How does a small antibody domain hold a surface that is both greasy and strongly positive? That is the problem posed by the target, a DUF3284 domain-containing protein from Jeotgalibacillus. Helical residues F115, A116, L119, F120, M123, I124 and M127 form an oily patch, while R60, R117 and R126 put positive charge around it. Nearby, Q63, Q83 and N84 offer polar partners. A binder must bury grease without stranding charge.

The binder is a nanobody, numbered sequentially along the chain shown. Everything here, shapes and outcomes alike, is a structure prediction model's reading of the interface; nothing was measured in a laboratory.

Target: MGALNQTMVIERPIETVFNETIQMEKSPEIMDQVISVKKLTEGPIGEGTRYEEVRDLGGRKVQSELVVTEFEENQSYAVTSEQNGVKIKFRYTFREEGQNSTFVTFDGTITTEGFARSLFKGMIVRMISKEELFHLQKLKKYIESRTEDTHDENND

Starting design: QVQLQESGGGSVQPGGSLTLSCAASGYPSSNNVIGWFRQAPGKENEGVAAILYFDDIPTYADSVKGRFTISRDNAKDTVYLRMNSLKPEDTAIYYCASFAIFISDEDEDDYWGQGTQVTVSS

The predicted pose of the binder on its target:
Amino acid sequence: MGALNQTMVIERPIETVFNETIQMEKSPEIMDQVISVKKLTEGPIGEGTRYEEVRDLGGRKVQSELVVTEFEENQSYAVTSEQNGVKIKFRYTFREEGQNSTFVTFDGTITTEGFARSLFKGMIVRMISKEELFHLQKLKKYIESRTEDTHDENND
Amino acid sequence: QVQLQESGGGSVQPGGSLTLSCAASGYPSSNNVIGWFRQAPGKENEGVAAILYFDDIPTYADSVKGRFTISRDNAKDTVYLRMNSLKPEDTAIYYCASFAIFISDEDEDDYWGQGTQVTVSS
């Protein structure tokens, strides 16, 4: 699978995995290239929540606004950035794989507007794929190292 | 203060070569793509080649792949388009342009040069 289509089993209950995945402000602890994420909207995380993200791309800081565009508790979560004629959407899906295991998918889609940005869409796809390499593996390590599965303690 | 100035255009016979230069200054450091575009008589603008500031792998339109090479000299703030095996279909006004991608909607827009004519005719 390419870097923009990943799957992973995370050995934690679906509620734990979902709730950790949507904590975008924790992204600097998960992904090396993410410098900061700040929630811009008040209230609980849901569709319409906005974040300011700063990444280090090739030695340059790049600022983006992310909007939560899909939110179905324990089922799906998506964030979208649209600026300068480039739209990037990252979408997660979640499914129980067992009592203490969650199957997660991650997919990214990139859309460009105009003849100029269409020329360099492939460059954009290549760069984003490089940046998101091993994304779900890093998420798995983060979630499994930070959370204790209380069901493991009670199973038996 | 943004200045994109193309040079190197001219007339050449089919099969000939030309190298275009784009002197690029004053553009915001947030602009991280520079490329070449062209407009043939009676046709719409099309992309030719582009290169990203922090990734040295360029992209090309299919119609020029294998014949054209984009490169840059960061010490001179200059981007080049070497055009080999030129065809009459390559006749166009060629533009240098710079773009910001992944940057929020600050004051930055796309910047375009004035253009340089390339004519390929027998």

Begin with one CDR2 residue and one CDR3 residue. What happens in the mutant A50→K/I101→A?

Prediction: this pair is expected to hurt badly, so the starting design remains the best design so far. Originally A50 rests against the target's L119, and I101 against F120 and I124. The mutant yields no placement trustworthy enough to show new contacts. Plausibly, a bulky charge suits this oily area poorly and alanine fills less of it, but the two effects can't be separated.

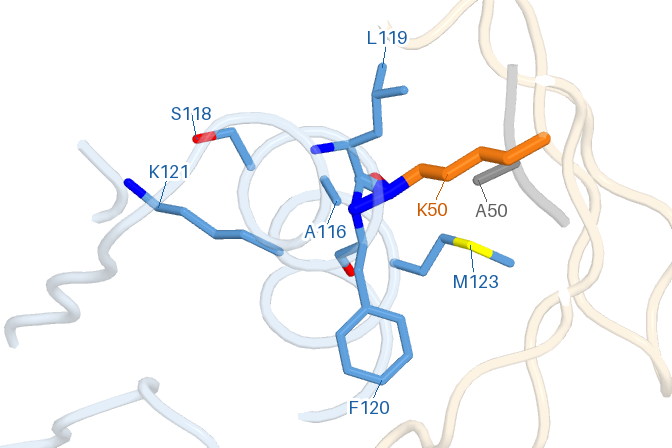
A50→K near the target's L119, F120 and M123, with the old side chain gray, the new one orange and the target's residues blue. These views use one predicted model apiece and draw its polar contacts as dashes; some don't hold up in repeat predictions, and the text doesn't count them.

Now consider I57→Y in CDR2 with F99→W/F102→S in CDR3. Does the interface tolerate all three?

Prediction: binding is much weaker, and none of the three is kept. In the best design so far, I57 touches R126 and its backbone hydrogen-bonds to it, F99 lies on A116 and F120, and F102 reaches L57, V62, M127 and I128. The mutant's pose is too uncertain to read. Small, polar serine probably can't replace F102's greasy surface, though the blame may be shared.

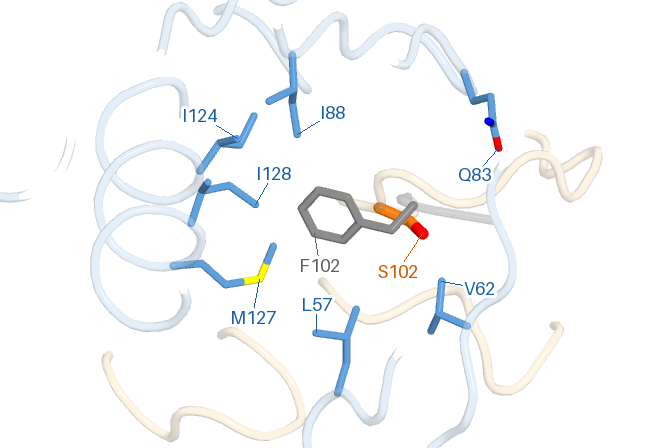
F102→S beside the target's L57, V62, M127 and I128.

What if F99 becomes another oily residue instead, in the CDR3 mutant F99→L/S104→T?

Prediction: roughly neutral, so the starting design stays in place. L99 still covers the target's A116 and F120, and T104 now meets V62, where S104 made only slight contact with Q63. Elsewhere, A100's backbone hydrogen bond moves from N84 to R117, while S29 loses its own to R60 and F54 loses G58. Gains and losses may simply offset.

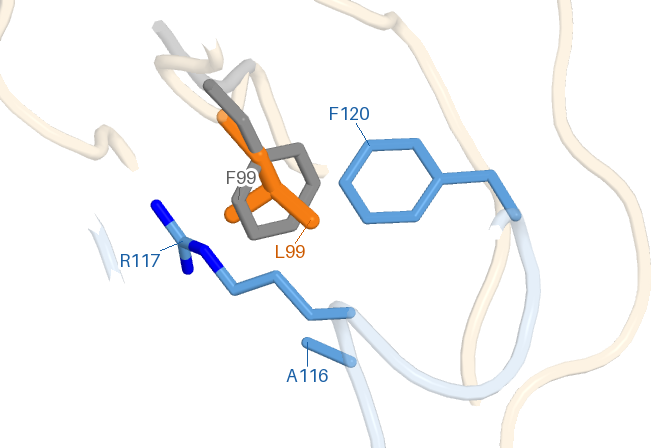
F99→L with the target's A116, R117 and F120.

Turn to CDR1, with S29→I/N31→Q, and add F99→W in CDR3. Better or worse?

Prediction: strongly deleterious, and the best design so far is unchanged. Before, S29's backbone hydrogen-bonds to the target's R60, N31 grazes that arginine, and F99 lies on A116 and F120. Afterward no contact can be read with confidence. Tryptophan's extra bulk could be a problem at 99, but the CDR1 replacements travel with it, so the cause stays open.

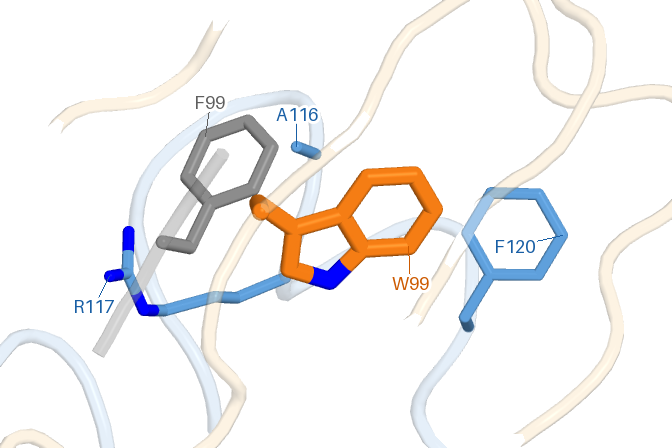
F99→W with the target's A116, R117 and F120.

Return to F99→L/S104→T and add a third CDR3 replacement, I103→N. Does the extra change matter?

Prediction: binding is stronger, and all three replacements are carried forward. I103 had only faint contact with the target; N103 pairs backbone to backbone with Q63 and hydrogen-bonds to Q83 and N84. L99 keeps F120, and T104 meets V62. Because the other two replacements were about neutral without it, I103→N is the likely source of the gain. An amide suits these polar neighbors better than an oily chain.

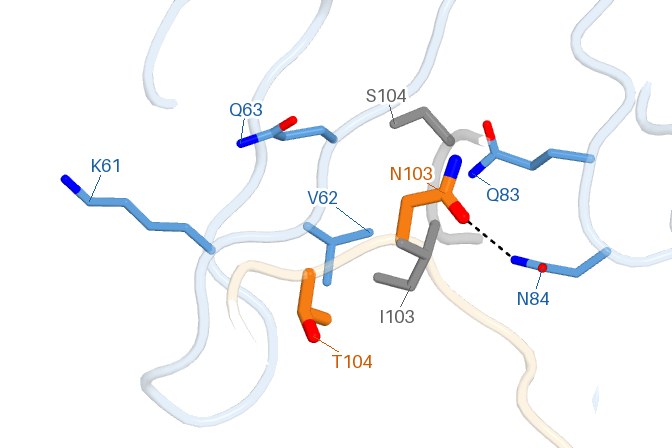
I103→N/S104→T facing the target's V62, Q63, Q83 and N84.

Could a smaller polar residue serve at 103? Try N103→T, together with V33→I in CDR1.

Prediction: much weaker binding, so N103 and V33 stay. T103 keeps the backbone pairing with the target's Q63 but loses the hydrogen bonds to Q83 and N84. I33 actually gains I124 while holding F120. The lost polar contacts are a reasonable explanation, since threonine has no amide, but V33→I may contribute.

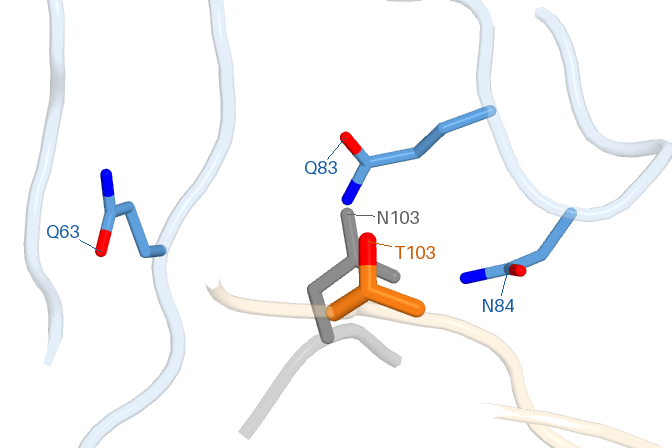
N103→T with the target's Q63, Q83 and N84.

Next comes N31→Q in CDR1 with I101→Y/D105→H in CDR3. Is a larger aromatic welcome at 101?

Prediction: this mutant is expected to hurt, and it is not adopted. Y101 touches more oily target residues, F120, I124 and M127, yet gives up I101's backbone hydrogen bond to N84. N103 also loses its bond to N84. Q31 still sits against R60, and position 105 has no steady contact either way. Losing polar contacts may outweigh the added grease.

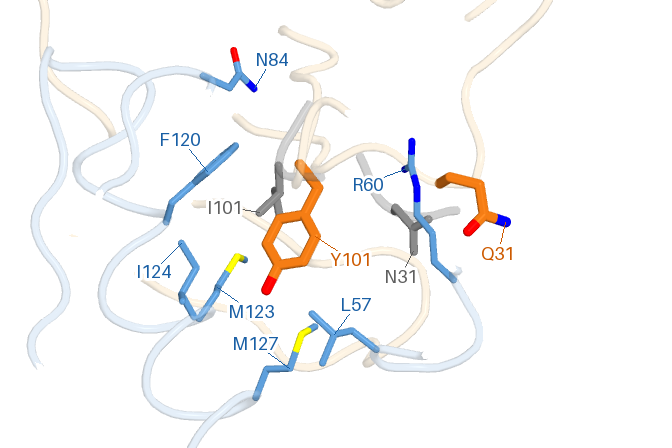
I101→Y/N31→Q among the target's R60, N84, F120, I124 and M127.

How about two modest, oily replacements: A50→V in CDR2 and T104→V in CDR3?

Prediction: a large loss, leaving the best design so far as it was. A50 had been resting on the target's L119 and T104 on V62; the mutant gives no reliable pose for either. Valine is greasy, so oiliness alone evidently doesn't rescue the pair. Its greater size at 50 might be the difficulty, though T104→V could share the fault.

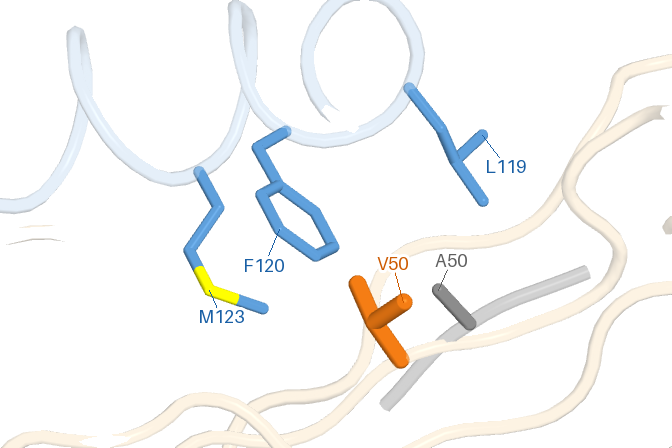
A50→V near the target's L119, F120 and M123.

Now test S30→N in CDR1 and D110→L near the end of CDR3. Can a greasy residue replace the aspartate?

Prediction: strongly deleterious, so both original residues are retained. S30 had hydrogen-bonded to the target's R60, and D110 had formed a salt bridge with R117. No trustworthy contacts replace them. Leucine has no charge to answer an arginine, which fits the result, but S30→N changes at the same time.

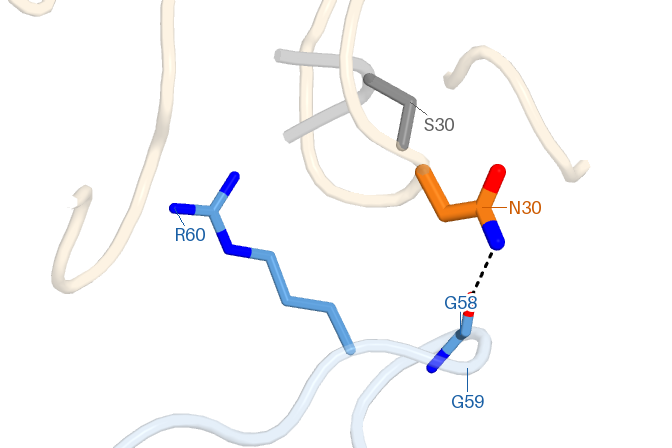
S30→N near the target's G58, G59 and R60.

Two small serines come next: N32→S in CDR1 and D55→S in CDR2. How much is at stake?

Prediction: binding is weaker, though not drastically, and neither serine is kept. N32 has no steady contact with the target, and neither does S32. D55, however, holds R126 in a salt bridge that S55 can't make. Losing that opposite charge is the likelier cause, although the pair was tested together.

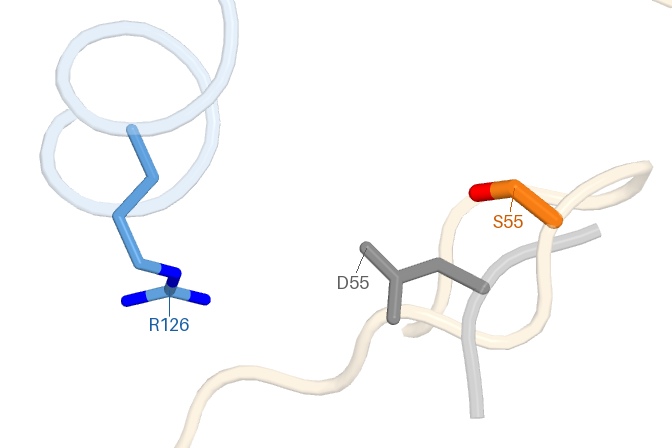
D55→S beside the target's R126.

What if D110 keeps its approximate size but loses its charge? The mutant is I57→T in CDR2 with D105→R/D110→N in CDR3.

Prediction: much weaker binding; the best design so far stands. I57 had brushed the target's M123 and R126, D105 had no steady contact, and D110 held R117 in a salt bridge. The new pose is too unsure to interpret. Asparagine is neutral, so the missing charge is a natural suspect, but three changes blur the answer.

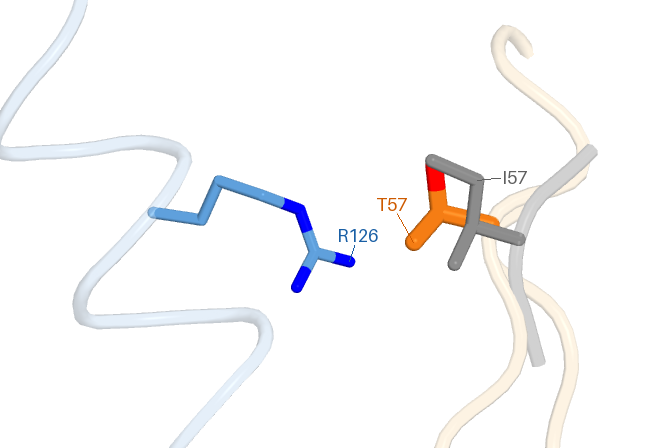
I57→T beside the target's R126.

Would an aromatic work at 103? Try N103→F in CDR3 with S29→Q in CDR1.

Prediction: expected to hurt, so N103 remains. F103 only grazes the target's Q63, Q83 and N84, where N103 had hydrogen-bonded to all three. Q29's backbone gains a hydrogen bond to R60 as S30 loses its own there. Phenylalanine's side chain can't hydrogen-bond as the amide did, which probably costs more than S29→Q.

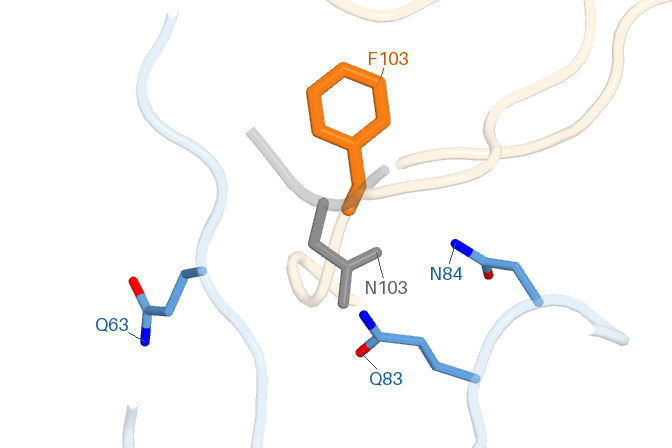
N103→F with the target's Q63, Q83 and N84.

Now replace a polar CDR1 residue with an oily one, N31→L, and stiffen CDR3 with A100→P. What follows?

Prediction: beneficial, and both replacements are carried forward. L31 still rests on the target's R60, as N31 did. P100 keeps the backbone hydrogen bond to R117 and adds contact with N84, while L99 now also reaches R117. The extra contact around position 100 may help, but nothing isolates either replacement's share.

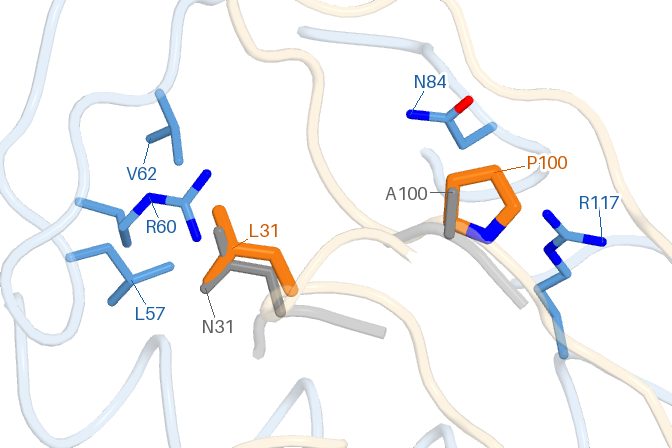
N31→L/A100→P with the target's L57, R60, N84 and R117.

What if P100→A restores the earlier residue while CDR2 takes on A50→R?

Prediction: binding is far weaker, and the mutant is dropped. R50 touches the target's F120 and M123 but loses L119. A100 keeps the backbone hydrogen bond to R117 and loses N84; meanwhile S30 no longer bonds to R60, nor does I101 touch F120. A long, positive chain is a poor match for a greasy patch near other arginines, though P100→A may add to the damage.

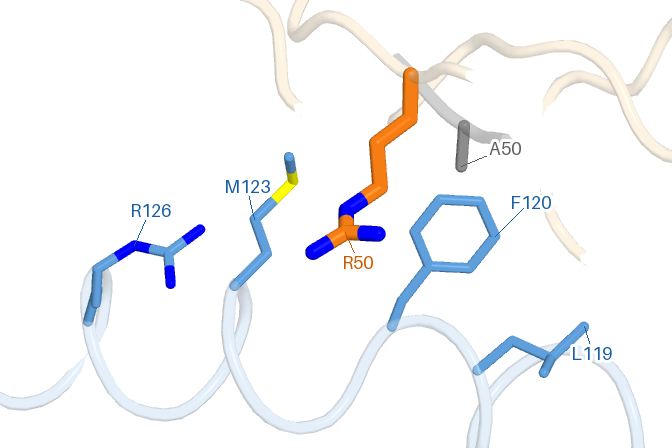
A50→R near the target's L119, F120, M123 and R126.

CDR2 offers another possibility: I57→E/P58→T. Does negative charge belong here?

Prediction: binding is stronger, and both replacements join the best design so far. I57 had barely met the target's M123 and R126; E57 rests on M123 and forms a salt bridge with R126. T58 only skims M123, where P58 had no steady contact. Opposite charges make E57 the more visible contributor, but the two were not separated. The gain comes despite S30 losing its hydrogen bond to R60.

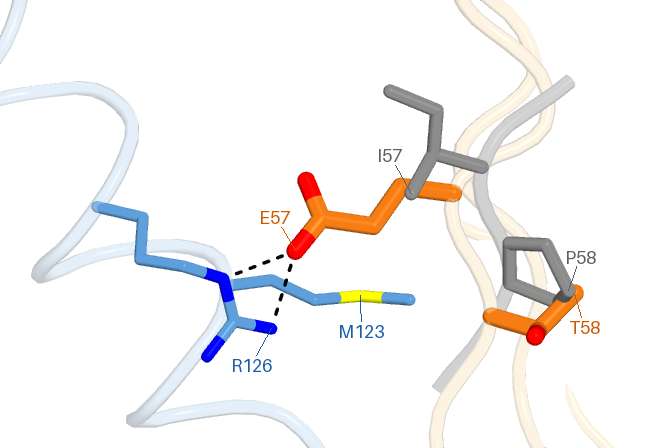
I57→E/P58→T with the target's M123 and R126.

With E57 in place, is D55 still needed? Test D55→S in CDR2 with E108→N in CDR3.

Prediction: about neutral, so the best design so far is left alone. D55 now has no steady contact with the target, and neither does S55. E108 had none, and N108 only brushes N84. Perhaps E57 has taken over the arginine that D55 once held, which would explain why this serine costs so little now.

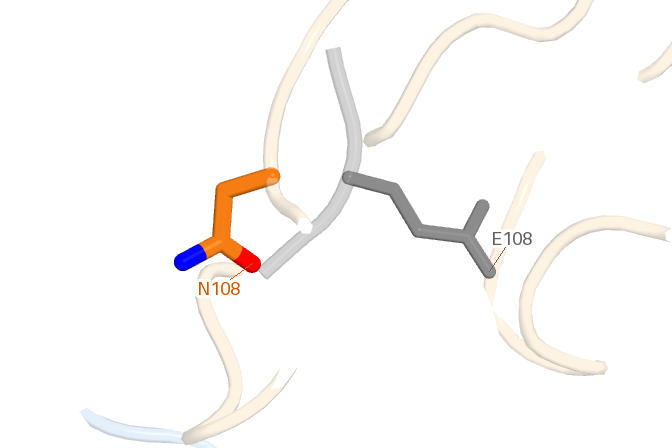
E108→N, with no target residue close enough to be drawn.

Does a little more bulk help in V33→I, in CDR1, with Y53→W, in CDR2?

Prediction: deleterious, and V33 and Y53 remain. I33 keeps the target's F120 and gains M123, while position 53 has no steady contact before or after. Yet E57 loses M123, I101 loses M127 and F102 loses I128. The added bulk may unsettle these neighbors, but the contacts don't show which replacement is responsible.

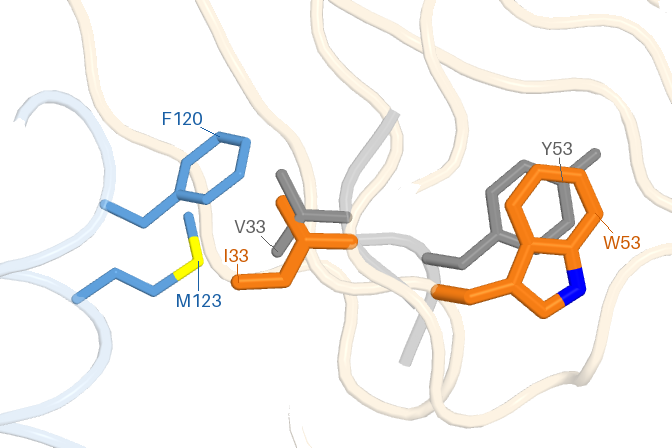
V33→I/Y53→W with the target's F120 and M123.

Finally, both CDR1 and CDR2 change in L31→R/A50→T. Can a positive side chain find a place at 31?

Prediction: a severe loss, so neither replacement is kept. R31's side chain hydrogen-bonds to the backbone of the target's L57 and touches L57 and M127, but leaves R60. T50 still rests on L119 and F120, while F37 loses L119. Positive charge near the target's arginines may be unfavorable; the listed contacts alone don't account for so large a drop.

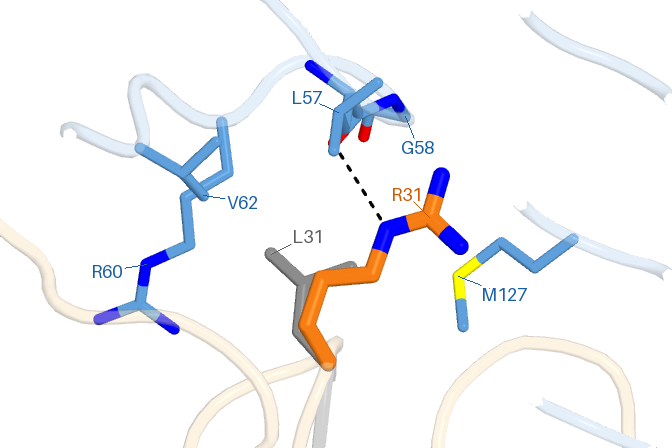
L31→R with the target's L57, R60 and M127.

The overall best design therefore carries N31→L/I57→E/P58→T/F99→L/A100→P/I103→N/S104→T, and its predicted binding is far stronger than the starting design's.

Final design: QVQLQESGGGSVQPGGSLTLSCAASGYPSSLNVIGWFRQAPGKENEGVAAILYFDDETTYADSVKGRFTISRDNAKDTVYLRMNSLKPEDTAIYYCASLPIFNTDEDEDDYWGQGTQVTVSS

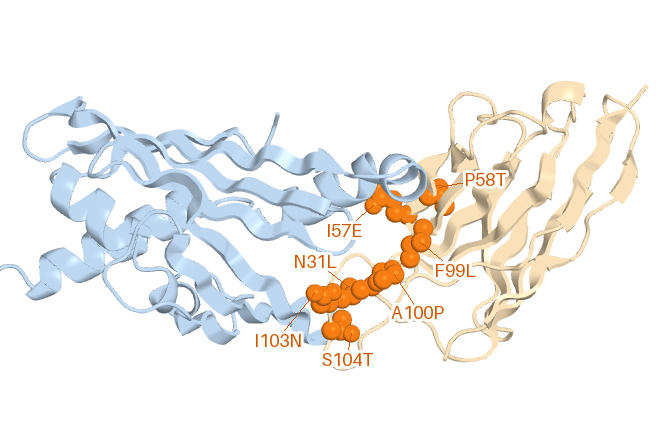
The whole final complex, with the target pale blue, the binder pale orange and the changed side chains as orange spheres.

What, then, does this target want? The predictions favor an oily core: the binder's V33, F37, L52, T59, L99, I101 and F102 against the target's greasy helical face and nearby strands. Position 50 favors a small side chain. Lysine, arginine, valine and threonine, all larger than alanine, each appear in a much weaker mutant, though always with a companion change. At 99, leucine is accepted, while both tryptophan mutants fare badly, again in company.

Around that core, the predictions favor negative charge facing the target's arginines: E57 toward R126, D110 toward R117 and, in the final model, E106 toward R60. D110 looks worth keeping, since both mutants lacking it lose heavily, but neither tests it alone. D55 seems useful only while it holds R126 itself.

Position 103 gives the clearest lesson: asparagine, with its hydrogen bonds to Q63, Q83 and N84, is favored over isoleucine, and the threonine and phenylalanine mutants also fall short. At 31 and 100, leucine and proline are favored as a pair. What the predictions advise against is bulk at 50, added positive charge near the arginines, and trading polar contacts at the rim for more grease.